The target was an EGF-like domain-containing protein from Strongyloidea.

Target sequence: MLAFQAQFTALREKVEALSTRQDTFKSRVDSHQSTLILVATASRRLLSSTRNFTLELKNLQEWKQNKTMKDVRLRRFMGRLQKSIKALADMLAMDGCESKPCQYGGTCLPRFGKKYNCLCPHYRTGDNCEIDVDECAMYSGTHAGCQHNGTCVNHDTGFR

Starting binder sequence: NKTRKEYIAEAKALLKSMDENAQKVLDELDGPPDSGTGKRIDKYMKAIQSDYKKLEKVIEKLQ

Predicted starting complex, target first:
């Protein structure tokens, strides 16, 4: 084989390896984006619950300053407060991992309310570890790998 | 350096304390008033405010 052909073959293999690594990095970025969206949603619900509680406390302080008699207003405020307490306690008692949503040996990490994250073994991916990495044909040069209830994500071997 | 489980337990304890003090206010409103009624209600409301401030920080850690 001519030395030029051997050098060209080696360069092509290096470019293909870099292309595969780029696709793996893109897939991890997309996975992080999905995780950030879930965390942001849970954070917004938590902040909204906390903000409502702050507003109720402020109204109680203003009522006290105005020297309003303990009457229907105070009773109504305490009732609303107890309902908010129960709702927050119920959210803290929720376990998104109770239904065991992480498949194929994935580790379920509970988040606030019914939220969860799955830590998948290196041969699985997807929100619930439902996608087989081998089904993505990750080293065949195609990026249109399997689509199982959503996006097929390519990962480097042994990376997770 | 508390775990998530420890923060959840702390939040639940604070919520329970707040609920108990809120119920004490309601019980004062349902019962006969006396010269200490307003003072006791003020005490329970201050306890709720203190617990809420602690709860706010615990929830911040659970995000």
């Amino acid at each position: 084989m001519l030395a030029f052909q051997a050098q060209f073959t080696a360069l092509r293999e290096k470019v293909e390896a870099l292309s595969t690594r780029q696709d793996t990095f893109k897939s991890r970025v997309d996975s992080h984006q999905s995780t950030l969206i879930l965390v942001a949603t849970a954070s917004r619900r938590l902040l909204s619950s906390t903000r409502n509680f702050t507003l109720e406390l402020k109204n109680l302080q203003e009522w006290k300053q105005n020297k309003t008699m303990k009457d229907v207003r105070l009773r109504r405020f305490m009732g609303r407060l107890q309902k908010s307490i129960k709702a927050l306690a119920d959210m803290l008692a929720m376990d998104g991992c109770e239904s065991k949503p992480c498949q194929y040996g994935g580790t379920c990490l509970p988040r606030f309310g019914k939220k969860y994250n799955c830590l998948c073994p290196h041969y699985r991916t997807g929100d619930n570890c439902e996608i087989d990495v081998d089904e993505c044909a990750m080293y065949s040069g195609t990026h249109a790998g399997c689509q199982h209830n959503g996006t097929c994500v390519n990962h480097d071997t042994g990376f997770r | 350096n508390k775990t998530r489980k420890e923060y959840i337990a702390e939040a639940k304890a604070l919520l329970k304390s707040m609920d108990e003090n809120a119920q004490k206010v309601l019980d004062e409103l349902d019962g006969p008033p006396d010269s200490g009624t307003g003072k006791r209600i003020d005490k329970y409301m201050k306890a709720i405010q203190s617990d809420y401030k602690k709860l706010e920080k615990v929830i911040e850690k659970l995000q």

Every structure and every effect on binding described here was computed, not measured in an experiment.

## Variant 1

The starting design, the first reference, received Arg4→Ala/Met18→Ala/Leu29→Asp/Ile59→Leu. Leu29 had rested against target Leu74 and Arg75, and Ile59 against Leu88, while Arg4 and Met18 only grazed the target. Computed binding went down sharply, and no reliable complex emerged. Putting a charge beside target Leu74 may have been costly, but no mutation could be blamed individually.

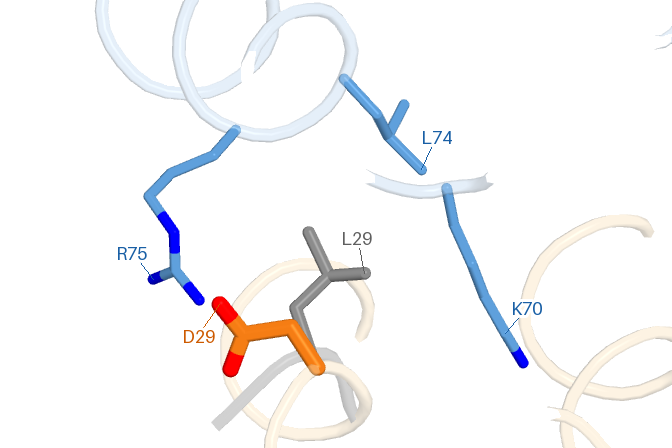
Leu29→Asp is overlaid on the reference pose near target Lys70, Leu74 and Arg75, with the old side chain gray, the new one orange and target residues blue. Throughout, dashed lines are the polar contacts of just the one model drawn; the text goes by what most predictions agree on, which may be fewer bonds.

## Variant 2

Next came Asp19→Pro/Thr37→Tyr/Ile41→Gln/Glu56→Asn. Asp19 had hydrogen-bonded to target Gln82 and touched Ile85, Ile41 had brushed Leu74, and the other two had no lasting partner. The variant was expected to be a much weaker binder and could not be placed confidently. Proline lacks a backbone NH and disrupts helices, making it a plausible, though unproven, culprit in the binder's first helix.

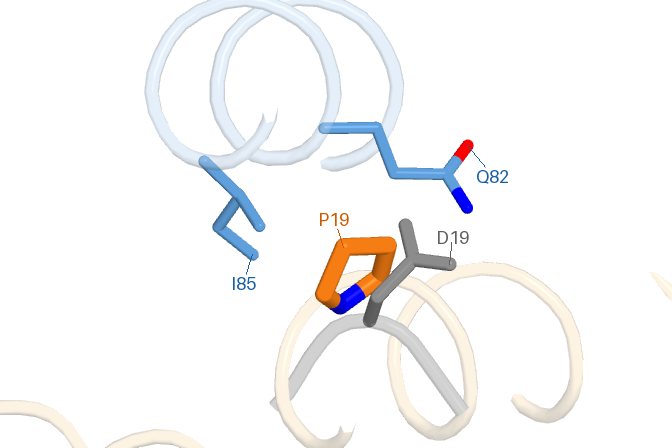
Asp19→Pro is overlaid on the reference pose beside target Gln82 and Ile85.

## Variant 3

Tyr52→Leu/Glu56→Asn altered the second helix, where Tyr52 had just reached target Thr50 and Glu56 had no steady contact. The pair was predicted to boost binding, and this variant became the reference. The pose shifted: Leu52 settled against target Leu46 and Leu47, and Asn56 hydrogen-bonded to Ser43. Binder Ile41, Gln49 and Lys53 also gained contacts. Smaller, uncharged side chains probably let this helix sit more snugly.

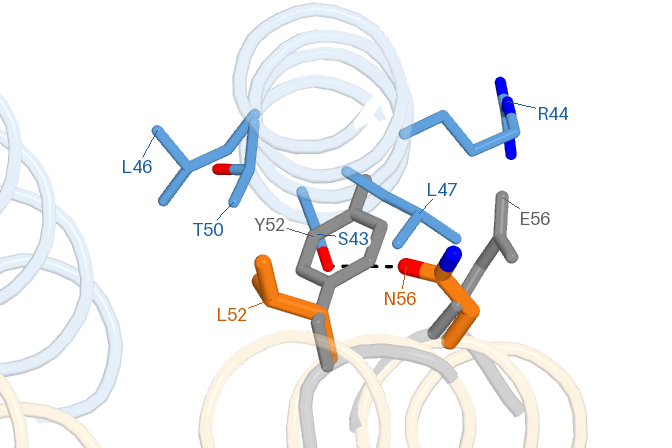
Tyr52→Leu/Glu56→Asn is shown near target Ser43, Leu46, Leu47 and Thr50, with the old binder overlaid on the new pose.

## Variant 4

Asn56→Glu restored the original residue at the position that hydrogen-bonded to target Ser43. It was predicted to be harmful. Glu56 lost that bond and only skimmed target Leu47, and binder Gln49's hydrogen bond to Thr54 disappeared, although contacts formed elsewhere. This isolated a contribution from Asn56, whose short, neutral amide apparently suited the serine better than a longer acid.

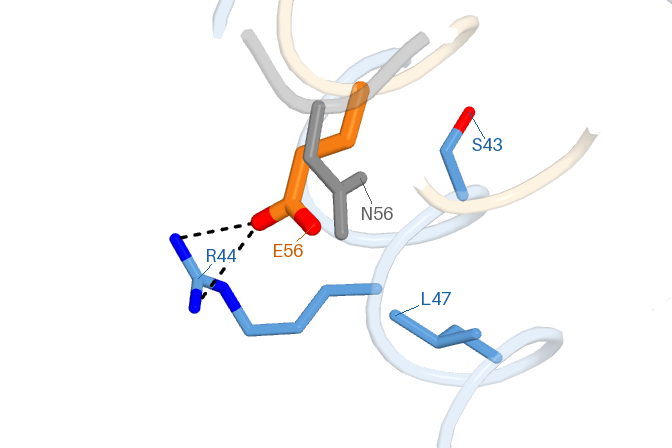
Asn56→Glu is shown with target Ser43, Arg44 and Leu47.

## Variant 5

This variant combined Arg4→Lys/Lys12→Arg/Asp19→Thr/Leu52→Arg. Arg4 and Lys12 had been marginal, whereas Asp19 bonded to target Gln82 and Leu52 lay against Leu46 and Leu47. It was predicted to bind far worse, with no dependable pose. A long, charged arginine would be a poor partner for those leucines, though losing Asp19 could also have mattered.

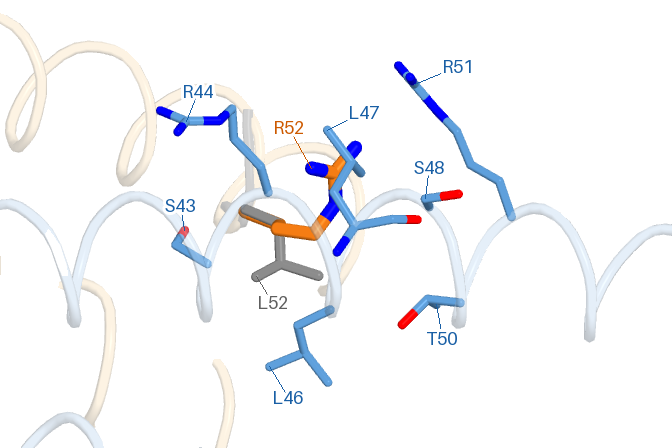
Leu52→Arg is overlaid on the reference pose near target Leu46, Leu47, Thr50 and Arg51.

## Variant 6

The mutations were Met18→His/Asp30→Asn/Ile59→Tyr/Gln63→Trp. Met18 had contacted target Ile85, Asp30 had formed a salt bridge with Arg75, and Ile59 had sat against Val39 and Ala40. Gln63 lay at the fringe. Together they were predicted to diminish binding greatly, and no convincing complex was found. The neutralized acid and the bulky rings near the binder's C-terminus were both possible causes.

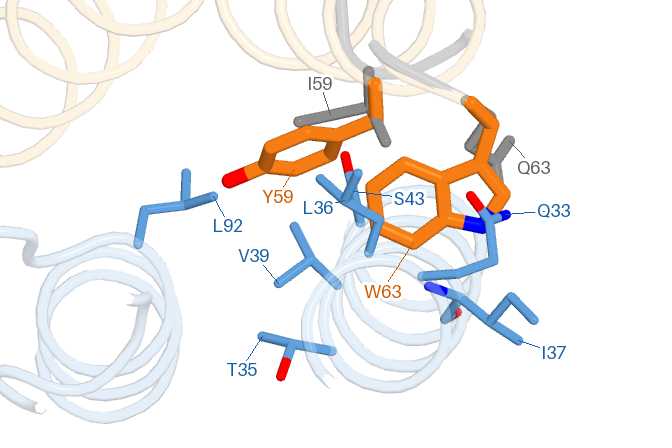
Gln63→Trp and Ile59→Tyr are overlaid on the reference pose near target Gln33, Leu36, Ile37 and Val39.

## Variant 7

Ile8→Leu changed the branching of a first-helix residue that touched target Met94 and Phe112. Computed binding went up, and the mutation was carried forward. Leu8 kept Phe112 and engaged Leu92 in place of Met94. Because the two isomers are similarly hydrophobic, the gain probably came from shape.

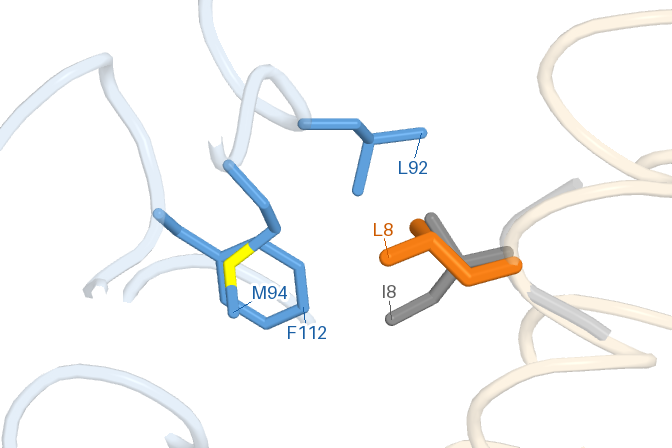
Ile8→Leu is shown with target Leu92, Met94 and Phe112.

## Variant 8

In Val25→Lys/Leu26→Glu, the old valine had met target Leu74 and Met78, and the old leucine Arg75 and Met78. The result was expected to be a far weaker binder, and its position on the target was unresolved. Burying charges against a largely nonpolar patch means stripping away their water, which likely outweighed any attraction between Glu26 and target Arg75.

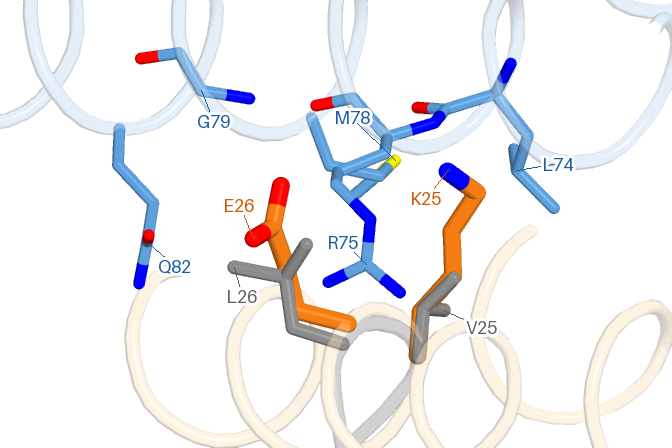
Val25→Lys/Leu26→Glu is overlaid on the reference pose near target Leu74, Arg75 and Met78.

## Variant 9

Ala11→Val enlarged a residue in faint contact with target Leu92. The variant was predicted to bind worse. Val11 touched Leu92 just as faintly, so the contacts did not explain the loss, although valine's lower helix propensity may have contributed.

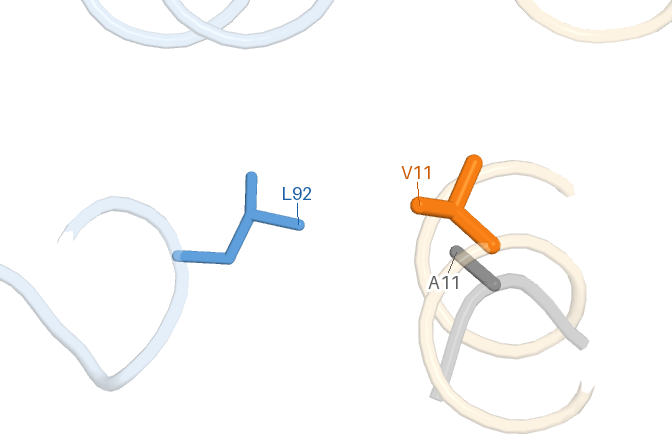
Ala11→Val is shown beside target Leu92.

## Variant 10

Gly38→Asp added a side chain early in the second helix, where glycine had no steady target partner. The mutation was predicted to be helpful and joined the reference. Asp38 came only lightly into contact with target Lys70. Charge complementarity or a steadier helix could account for the gain.

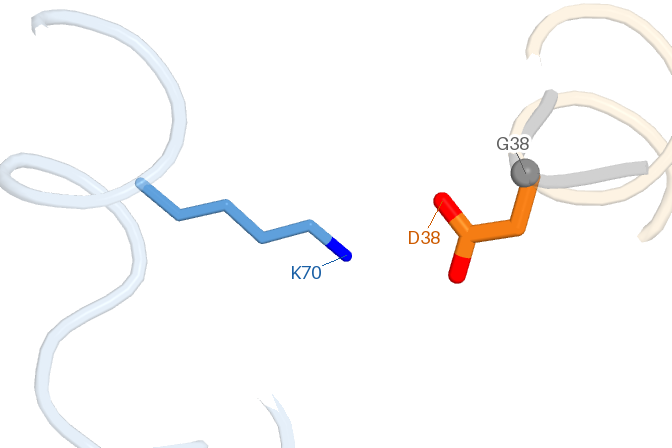
Gly38→Asp is shown beside target Lys70.

## Variant 11

Leu26→Phe/Asp42→Leu/Lys46→Glu/Leu55→Phe involved both helices. Leu26 had lain against target Arg75 and Met78, Leu55 had grazed Ser43 and Leu88, and Asp42 and Lys46 had no regular partners. The variant was expected to be a stronger binder and became the reference.

Phe26 covered target Met78 and Gln82, while Phe55 reached Val39, Ser43 and Leu92. Leu42 leaned on Leu57 and Lys58, and Glu46 formed a salt bridge with that same lysine. Added nonpolar contact and a matched charge probably helped, but the credit belonged to the set as a whole.

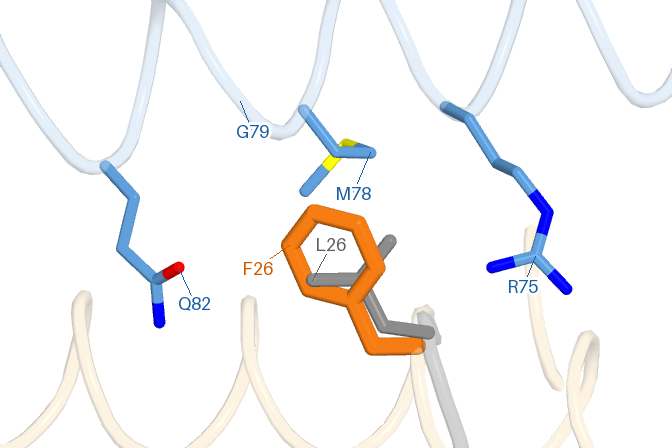
Leu26→Phe is shown with target Arg75, Met78, Gly79 and Gln82.

## Variant 12

Leu15→Gln replaced a first-helix residue nestled among target Ile85, Leu88 and Ala89. Computed binding went down steeply. Gln15 retained Ile85 and Ala89 but traded Leu88 for Lys86, and binder Leu8 lost target Phe112. An unbranched side chain with a polar tip seemed to fill this nonpolar site poorly.

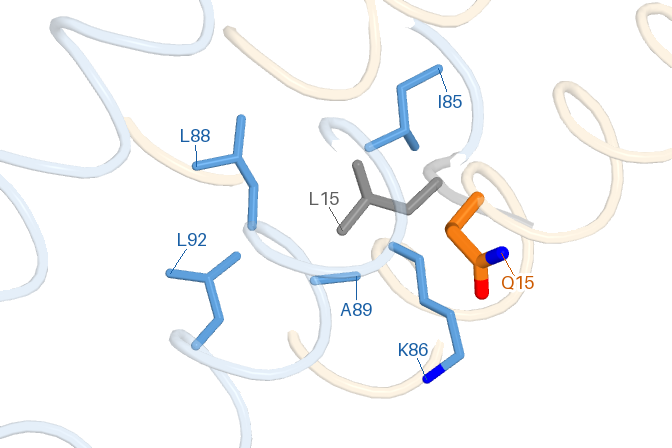
Leu15→Gln is shown with target Ile85, Lys86, Leu88 and Ala89.

## Variant 13

Ile48→Ser shortened the second-helix residue that rested on target Leu81. This was predicted to diminish binding. Ser48 had no persistent target contact, and binder Ile59 lost its hold on Leu36. Serine was presumably too small and polar to cover Leu81.

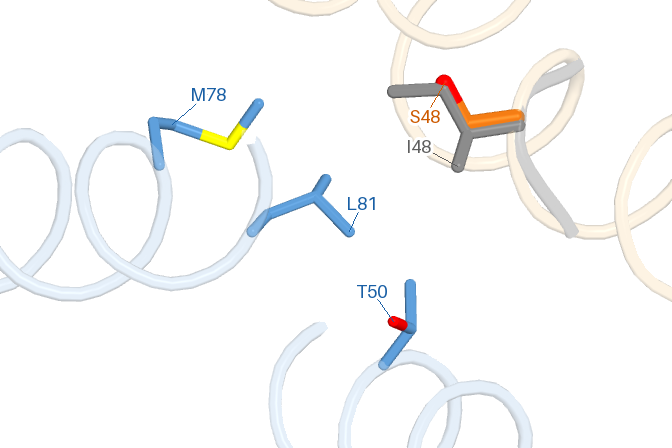
Ile48→Ser is shown with target Thr50, Met78 and Leu81.

## Variant 14

Gln23→Arg put a positive charge at a first-helix position that only brushed target Gln82. It was predicted to be harmless but brought no clear gain, so the reference stayed. Arg23 made the same glancing contact, suggesting a peripheral position with room for either long polar side chain.

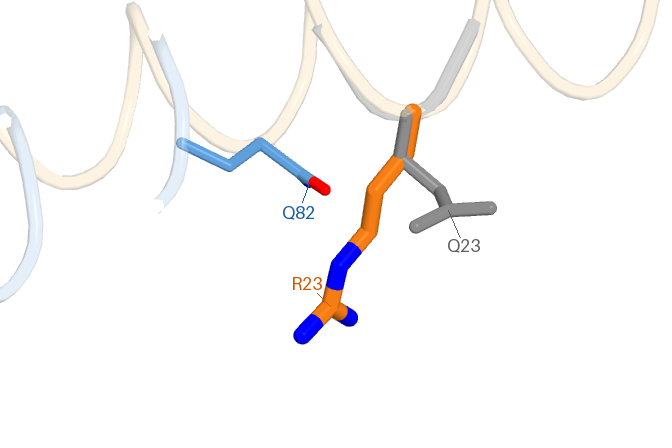
Gln23→Arg is shown beside target Gln82.

## Variant 15

Ile48→Val removed one carbon from the side chain contacting target Leu81. Computed binding was essentially unchanged, and Ile48 was retained. Unlike serine, valine still reached Leu81, implying that nonpolar contact mattered more here than exact size.

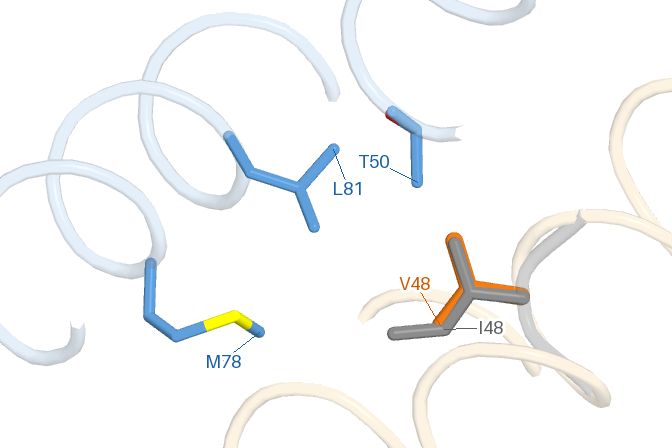
Ile48→Val is shown with target Thr50, Met78 and Leu81.

## Variant 16

Arg4→Phe/Val25→Tyr/Leu29→Tyr/Asn56→Leu came next. Arg4 had skimmed target Leu36, Val25 had touched Leu74 and Met78, Leu29 had engaged Asp71, Leu74 and Arg75, and Asn56 had hydrogen-bonded to Ser43. The combination was predicted to be very harmful.

Phe4 found target Phe112, and both tyrosines made packing contacts and hydrogen bonds. However, Leu56 could not hydrogen-bond to Ser43, and the salt bridge that binder Asp38 had by then formed with target Lys70 was lost. The new contacts apparently did not compensate, though the individual effects remained unknown.

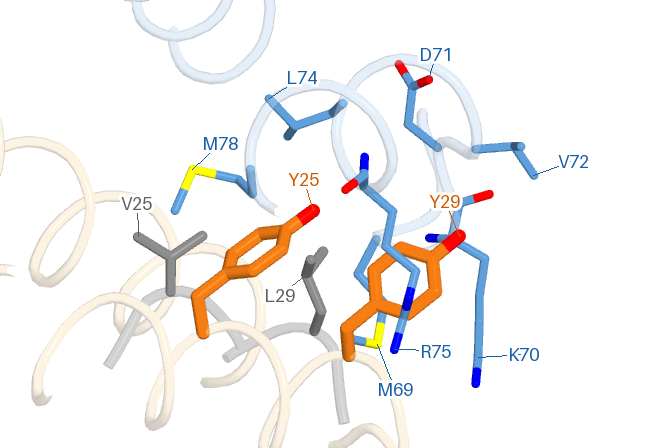
Leu29→Tyr and Val25→Tyr are shown near target Lys70, Asp71, Leu74, Arg75 and Met78.

## Variant 17

Leu15→Met placed a flexible, nonpolar chain where leucine had met target Ile85, Leu88 and Ala89. The variant was predicted to bind much worse. Met15 kept Ile85 and Leu88 but lost Ala89, the pose shifted, and binder Leu8 came away from Leu92 and Phe112. Taken with the glutamine result, this suggested that the site needed leucine's branched shape and that hydrophobicity alone was insufficient.

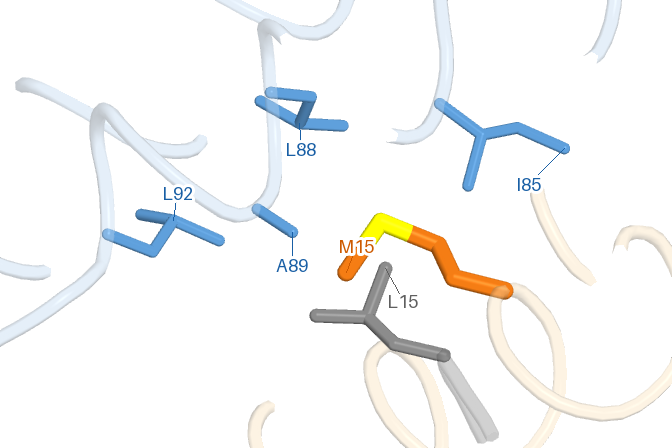
Leu15→Met is shown with target Ile85, Leu88, Ala89 and Leu92.

## Variant 18

Ile41→Thr altered a second-helix residue lying against target Leu74. The expected effect on binding was negligible, and the reference was kept. Thr41 made only light contact with Leu57 and Leu74, and binder Leu29 lost a backbone hydrogen bond to Arg75. Position 41 seemed dispensable, perhaps because binder Val25 and Leu29 also covered Leu74.

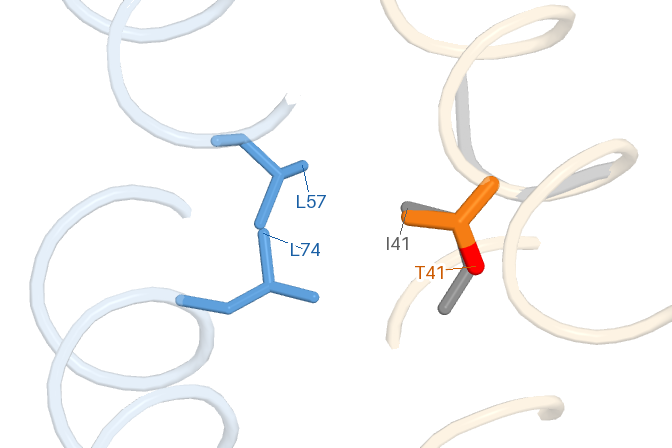
Ile41→Thr is shown with target Leu57 and Leu74.

## Variant 19

Ile59→Asn introduced an amide late in the second helix, where isoleucine had contacted target Leu36, Val39 and Ala40. Computed binding went down markedly. Asn59 hydrogen-bonded to Ser43 but gave up the nonpolar patch, and binder Leu8, Leu42 and Met45 lost contacts as well. The new bond was probably a poor exchange for that hydrophobic anchor.

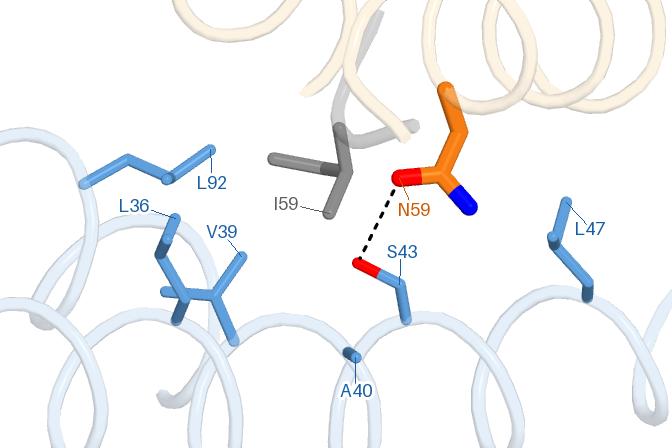
Ile59→Asn is shown with target Leu36, Val39, Ala40 and Ser43.

## What the predictions favored

The best design was variant 11, carrying Ile8→Leu/Leu26→Phe/Gly38→Asp/Asp42→Leu/Lys46→Glu/Tyr52→Leu/Leu55→Phe/Glu56→Asn. It had a confidently modelled interface and was expected to be a far stronger binder than the starting design.

Final binder sequence: NKTRKEYLAEAKALLKSMDENAQKVFDELDGPPDSGTDKRILKYMEAIQSDLKKFNKVIEKLQ

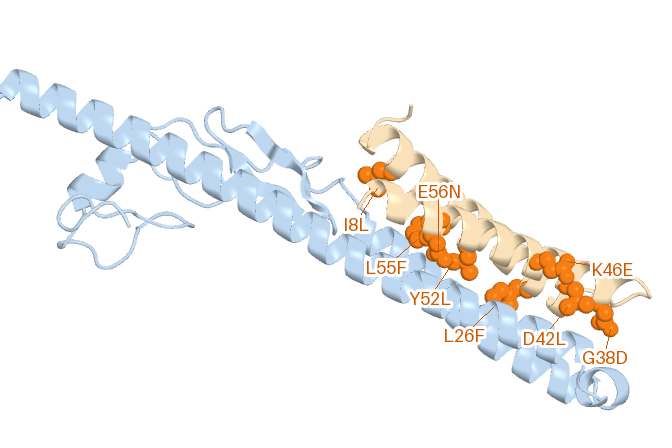
The final complex is shown with the target pale blue, the binder pale orange and side chains that differ from the start as orange spheres.

The predictions favored two binder helices presenting well-fitted nonpolar side chains to the target's helices. Single mutations gave the clearest evidence: leucine at position 15 against target Ile85, Leu88 and Ala89, isoleucine at 59 against Leu36, Val39 and Ala40, leucine at 8 against Leu92 and Phe112, and isoleucine or valine at 48 against Leu81. Binder Val25, Phe26, Leu29, Leu42, Leu52 and Phe55 extended this surface, but were tested only in combinations.

Polar residues were favored where they had a matching partner, notably binder Asn56 with target Ser43. In the final model, binder Asp19 also hydrogen-bonded to Gln82, while Asp30, Asp38 and Glu46 paired with target Arg75, Lys70 and Lys58, respectively. Binder positions 23 and 41 tolerated the substitutions tried there singly.

The predictions argued against polar replacements at positions 15, 48 and 59, methionine at 15, valine at 11 and glutamate at 56. Less directly, they discouraged charges on the nonpolar face, proline within a helix and tyrosines at 25 and 29.